An arginine stood at the centre of the site on the DUF4369 domain-containing protein from Mangrovimonas, within reach of both helices of a 64-residue minibinder. Lysines and other arginines made its surroundings strongly basic, while a methionine and several aromatic side chains offered a less polar surface nearby.

The target had this sequence: MKPLLTLCFLFVCLLSHAEYNRGTVFFKDGSLSKGLIKIKTEGGIKFKVNEDAEVVEYDYHSIDGFDTEGKHYKYILVQDKEAPKLLHETLKGSITLYCDETYNQNFNFPNAATVMASMSTKGNNDASYYYIKVNDDIIRIGMRIKKKHLKIFSSCTSLMDKIESKELKRRNVEGIIAYYNEHCW

The binder began with this sequence: SEEEAKRRATQRFDRIEDGILNPAIRALTAMVGDGLITQQQFDQRLDRVAAILDRAADIFQALL

In silico complex, binder last:
């Protein structure tokens, strides 16, 4: 009974593997390589120059980041960490916004209805986890703009008014940073 | 130092806040998917959770 369940679980896991996607890897020496990228669950990537090539594994020791599926990924050293985190660069500007996509992956949805609801309510309903870069500082935001973070925006009265009125809710981190970058310079 | 201890305590509070928000969003998302609540009810309930967390944050800051 237990060995059969273990075999079924392993088979399902093999069928659920993510696919390789086209992209570009950016090496620490400044060079780049175009090819096929698969993001590893434990961090890092598997890379091959083409479908038939040997697979090479990369992580923060050799690469600064990579682009795939229209997304920019960078290794960013965040507070109190010895190794950088792989973060999705969501917005670039006067304030750069990073999303930790592994935070969402740590929550399993128990059934298909829950997965469909998550997909259909993306945006305001997403449980996204954020960091920002202001000048040379990396600041942990988490799941919403906290009251202590409002000083970052305090010189931009139009943004502060929108936050106060809840036109831009503090959990809409992407909306707040996008507005700042467009109007608060 | 005292300033460093306050920074670490604030860091812990922020993680607790996020640890409450994440499962709240997941639970409310499931309820929308099951047809138990509307998107408007999702937003209203999550706003209430956020307001509670704001009051807790004010109390925490007063204790530092």

All structures and binding effects were computed, not measured, and may be mistaken.

In the starting model, that arginine, Arg144, paired with Glu17 on the binder's first helix and Asp54 on its second. Each mutant was compared with the reference, meaning the best design up to that point, initially the starting sequence.

The first mutant, R15E in the first helix with Q39D in the second, was predicted to destabilize the complex. The binder's Arg15 had rested against target Arg140 despite their like charges, and its Gln39 had hydrogen-bonded to target Asn125. Neither new acid found a lasting partner, although binder Asp43 gained contact with target Lys169. Reversing an apparently repulsive charge had thus produced no salt bridge.

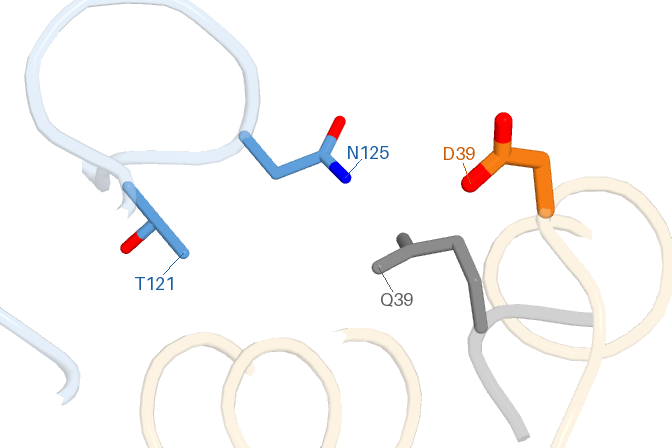
Q39D is shown near target Thr121 and Asn125, with the old side chain gray, the new one orange and target residues blue. In every panel, a dashed line is a polar contact in that particular model; the description keeps to bonds found in a majority of the models.

Combining L53F and D58N in the second helix made the modelled interaction much weaker. Leu53 had only grazed target Arg144, whereas Asp58 had formed a salt bridge with target Lys147. The mutant could not be placed reliably, so its contacts were unknown; either the lost charge or the bulkier ring might have been responsible.

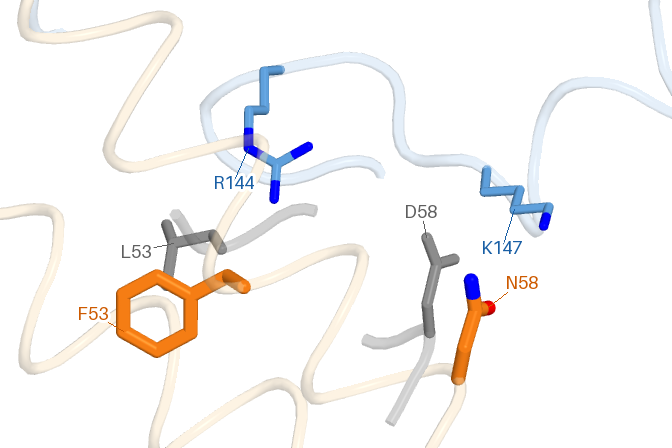
D58N and L53F are shown with target Arg144 and Lys147.

The swaps D18T and D54L, one on each helix, were computed to be highly unfavorable. Asp18 had nestled against the target's Tyr129, Gly142 and Met143, hydrogen-bonding to the Met143 backbone and pairing with Lys146. Asp54 had bridged target Arg144 and Arg170. Neither threonine nor leucine could supply a negative charge, which probably explained why no dependable binding mode emerged.

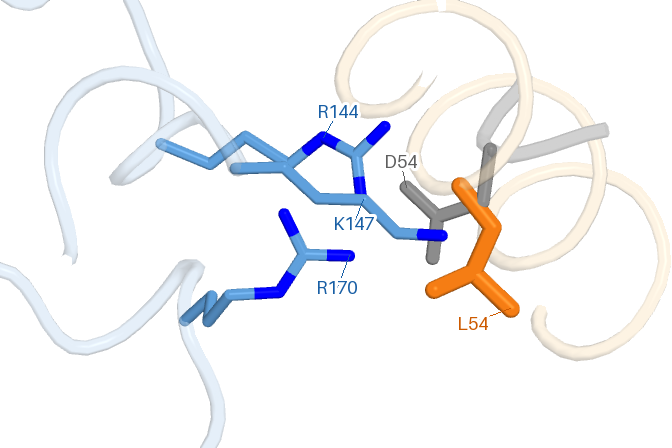
D54L is overlaid on the reference pose beside target Arg144, Lys147 and Arg170.

A mutant carrying G33F in the first helix and D47Q in the second was expected to hurt binding severely. Gly33 had made no persistent contact, but Asp47 had formed salt bridges with target Lys169 and Arg171. The new complex was poorly defined, plausibly because glutamine, though polar, lacked the charge that suited these partners.

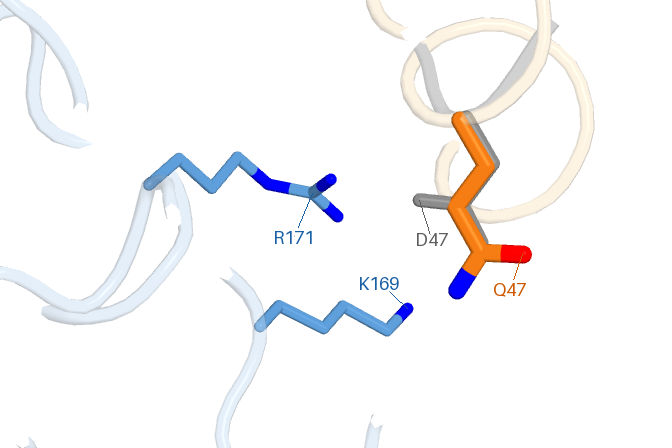
D47Q is overlaid on the reference pose with target Lys169 and Arg171.

Together, F42Y and A50Q were predicted to destabilize the complex greatly. On the second helix, Phe42 had leaned on target Asn125, and Ala50 had just reached target Arg144. Both swaps added size and polarity without removing a salt bridge. The mutant's placement was uncertain, and the earlier contacts did not explain so large a loss.

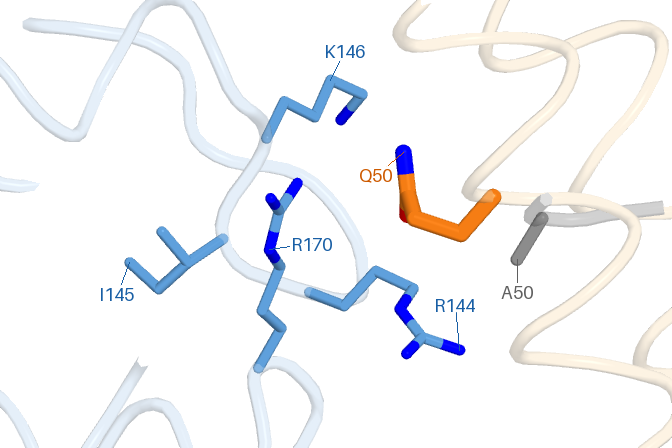
A50Q is shown among target Arg144, Ile145, Lys146 and Arg170.

With D18E, F42K and L46I, the modelled interaction got weaker. Glu18 still touched target Tyr129 and Met143 but lost the backbone hydrogen bond and the Lys146 salt bridge. On the second helix, Lys42 paired with target Asp126, and Ile46 kept leucine's contact with target Arg171. Several first-helix contacts also shifted. One reading was that glutamate's extra methylene carried the charge out of position, at a cost the new pairing could not cover.

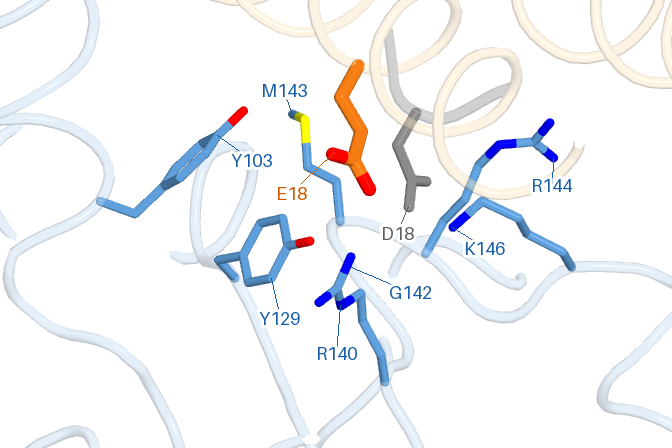
D18E is shown with target residues including Tyr129, Met143 and Lys146.

Pairing L46I with D47Y was computed to be very unfavorable. Leu46 had lain against target Arg171, which the neighbouring Asp47 engaged along with target Lys169. No trustworthy arrangement was found for the mutant. Since isoleucine had preserved its contact in the preceding design, replacing the acid with a bulky neutral ring seemed the likelier cause.

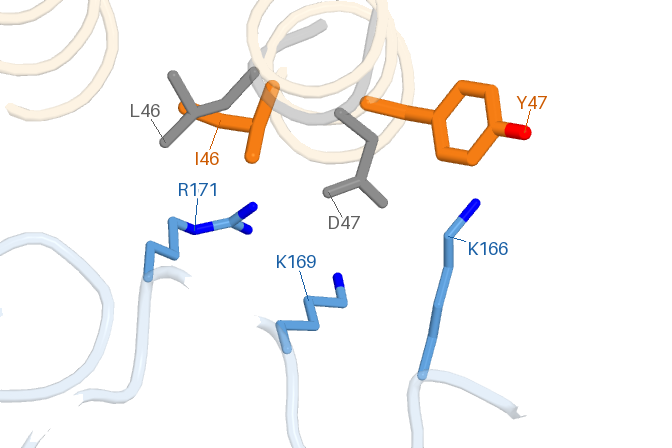
D47Y and L46I are overlaid on the reference pose near target Lys166, Lys169 and Arg171.

The combination of I25K, Q39N and A50E was predicted to stabilize the complex. On the first helix, Ile25 had simply touched target Ala127; Lys25 instead lay along the target's Asn125, Asp126 and Met143, hydrogen-bonding to the backbone of Asn125 and Asp126. Lysine's long chain and terminal amine are well suited to reaching exposed loop carbonyls. Glu50 settled against target Arg144 and formed a salt bridge with Arg171, which alanine could not do. Asn39 gave up the hydrogen bond to target Asn125 and only brushed Ser120 and Thr121.

Elsewhere, binder Asn22 traded contact with target Phe107 for a hydrogen bond to Asn104, while binder Thr29 and Val32 reached target Phe109 and Ala117, respectively. Lys25 and Glu50 were plausible contributors, though neither was tested alone. All three swaps were carried forward in the new reference.

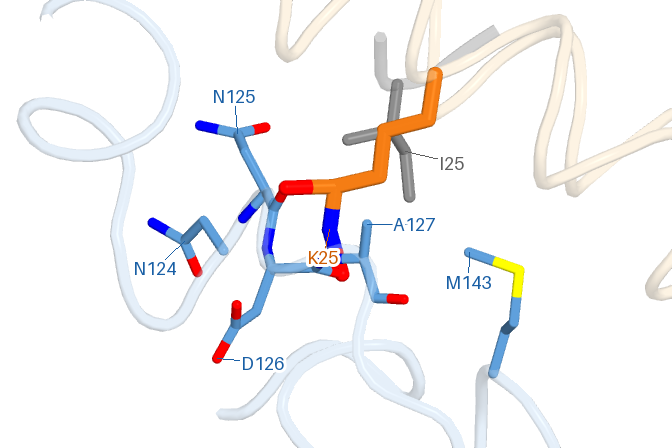
I25K is shown beside target Asn124, Asn125, Asp126, Ala127 and Met143.

Introducing N22G, T29Q and G33F along the first helix left the modelled interaction essentially unchanged. Gly22 lost the hydrogen bond to target Asn104, and Gln29 retained target Ala117 and Ser118 but not Phe109. Phe33 settled onto target Met116 and Ala117, while binder Val32 lost its contact there. The added hydrophobic packing may have offset the losses, but the swaps were not kept.

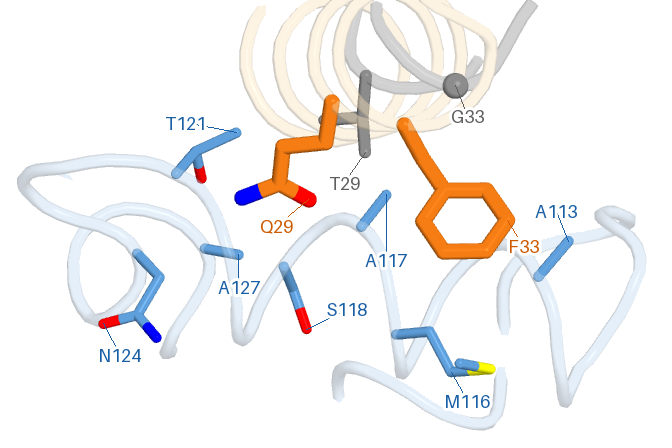
T29Q and G33F are shown with target residues including Met116, Ala117 and Ser118.

The mutant bearing N22Q, K25P and D54H was expected to hurt binding badly. It altered the binder residues that had engaged target Asn104, the loop backbone at Asn125 and Asp126, and Arg144 and Arg170, respectively, and its position on the target was unresolved. Proline could not reproduce lysine's hydrogen bonds and may have distorted the helix, while histidine was a poor substitute for a carboxylate.

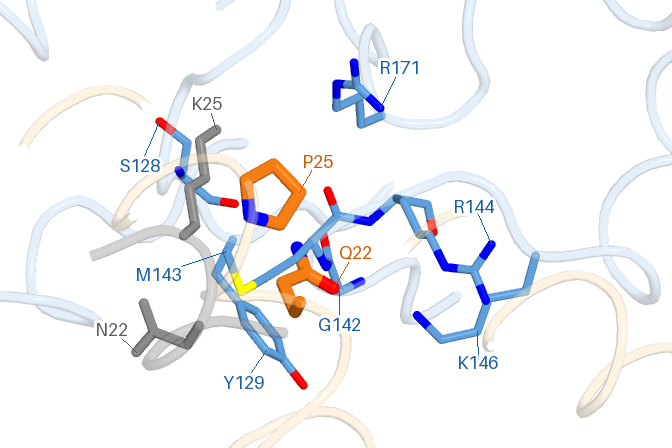
K25P and N22Q are overlaid on the reference pose with target residues including Tyr129, Met143 and Arg144.

E17Q with N39E was computed to be strongly unfavorable. Glu17 had paired with target Arg144 and rested on Lys146, whereas Asn39 had scarcely met the target. No reliable complex was obtained. Glutamine preserved the approximate shape at position 17, suggesting that charge mattered there, although the new acid at position 39 could have shared the blame.

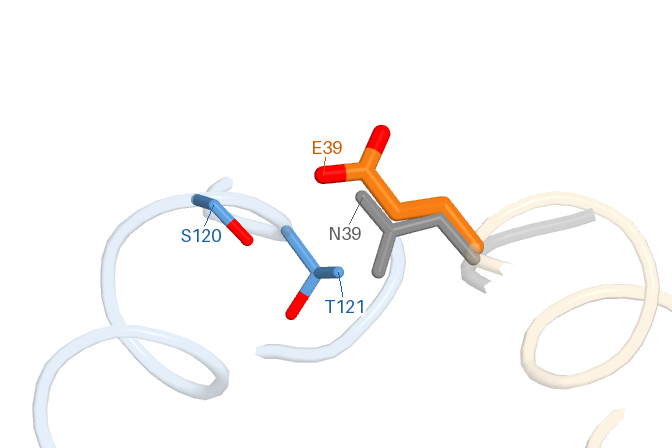
N39E is overlaid on the reference pose near target Ser120 and Thr121.

The first-helix swaps D18E and L21M were predicted to destabilize the complex. Glu18 hydrogen-bonded to target Tyr129 and paired with Arg140, abandoning aspartate's links to Lys146 and the Met143 backbone. Met21 contacted target Met143 where leucine had touched Arg144, and binder Asn22 lost its bond to target Asn104. Both Glu18 mutants had therefore lost the same polar links, implying that this niche suited the shorter acid.

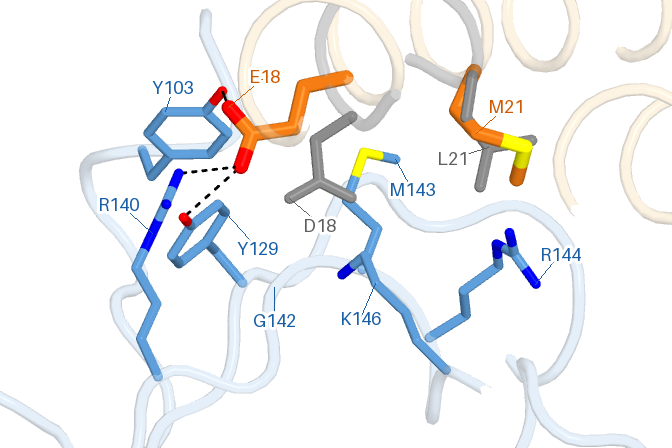
D18E and L21M are shown with target residues including Tyr129, Arg140, Met143 and Lys146.

When A30M, E50T and D54Y were combined, the modelled interaction became far weaker. Ala30, on the first helix, had only skimmed target Thr114, but Glu50 and Asp54 had between them engaged target Arg144, Arg170 and Arg171. The mutant had no well-defined placement, probably because these arginines had been deprived of acidic partners.

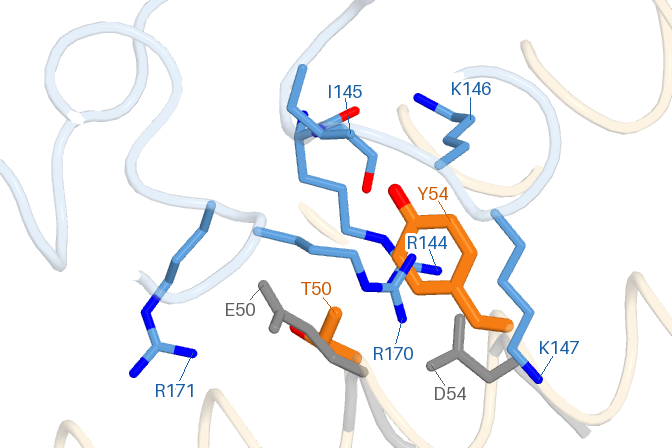
D54Y and E50T are overlaid on the reference pose with target residues including Arg144, Arg170 and Arg171.

A mutant with E17Y, D34N and N39S was expected to hurt binding greatly. Asp34, late in the first helix, had made only glancing contact with target Asn111, and Asn39 had been similarly peripheral. The new contacts could not be established, but loss of the salt bridge from binder Glu17 to target Arg144 again offered the simplest explanation.

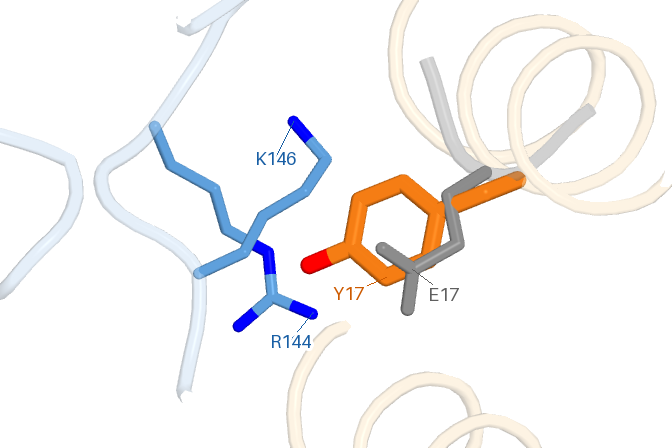
E17Y is overlaid on the reference pose beside target Arg144 and Lys146.

Changing the first helix through R7E, D14Y and D18N was predicted to destabilize the complex severely. Arg7 had hardly reached target Gln79, whereas Asp14 and Asp18 had paired with target Lys148 and Lys146, respectively. Removing both charges probably accounted for the uncertain binding geometry, even though asparagine retained aspartate's length.

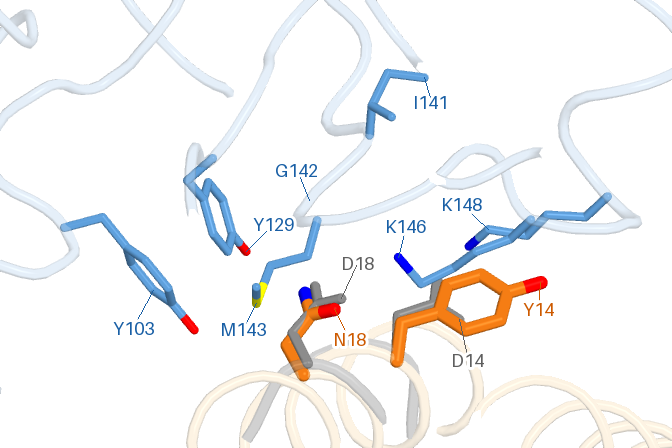
D18N and D14Y are overlaid on the reference pose with target residues including Met143, Lys146 and Lys148.

The swaps P23A and R26Q, also in the first helix, were computed to be favorable. Neither proline nor alanine at position 23 made lasting contact, and Gln26 lay against target Phe107 as arginine had, so these contacts did not explain the gain. Alanine may have regularized the helix by restoring a backbone hydrogen-bond donor, or glutamine may have eased repulsion from the basic surface. Both swaps were retained.

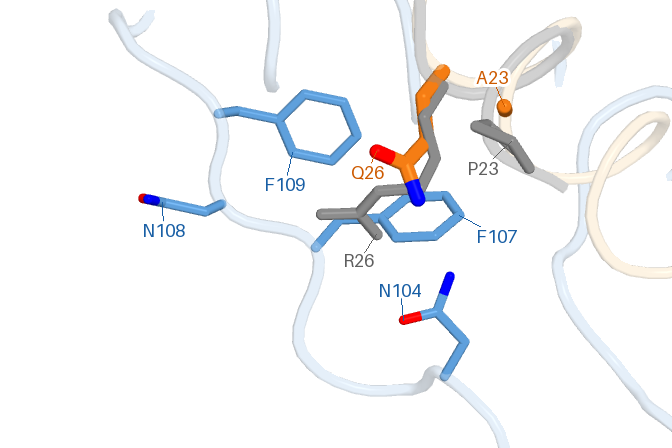
R26Q and P23A are shown near target Asn104, Phe107, Asn108 and Phe109.

This mutant was the best design overall, differing from the start by P23A, I25K, R26Q, Q39N and A50E. It was predicted to bind better than the original, through a confidently modelled interface.

Its sequence was: SEEEAKRRATQRFDRIEDGILNAAKQALTAMVGDGLITNQQFDQRLDRVEAILDRAADIFQALL

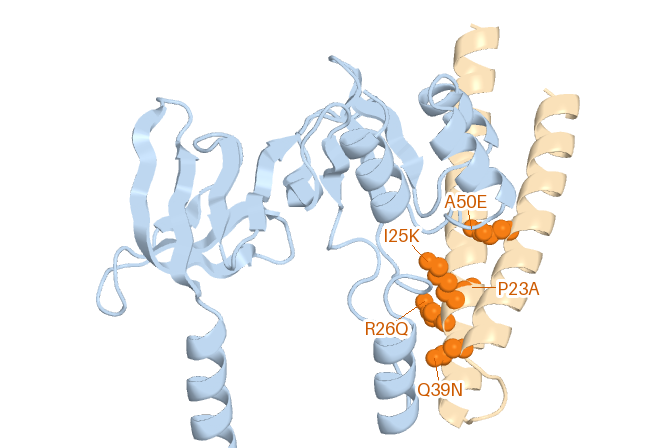
The whole final complex is shown with the target pale blue, the binder pale orange and side chains that differ from the start as orange spheres.

Overall, the predictions favored a binder that placed acids precisely against the target's basic residues. On the first helix, Asp14, Glu17 and Asp18 met target Lys148, Arg144 and Lys146. On the second, Asp43, Asp47, Glu50, Asp54 and Asp58 served target Lys169, Arg170, Arg171, Arg144 and Lys147. Support was strongest at binder positions 17, 18, 47 and 54, where neutral replacements repeatedly accompanied large predicted losses, though always alongside other swaps. Position 18 appeared to need aspartate specifically.

Around these acids, the favored binder had a lysine at 25 to reach the target's loop backbone, hydrophobic packing from Leu21, Phe42 and Leu46, a helix-friendly alanine at 23 and a neutral glutamine at 26. Positions 22, 29 and 33 tolerated a joint change. The predictions argued against neutralizing the paired acids, putting proline within the first helix, or adding negative charge indiscriminately: new acids at binder positions 7, 15 and 39 appeared only in poorer mutants, whereas the retained Glu50 had a target arginine within reach.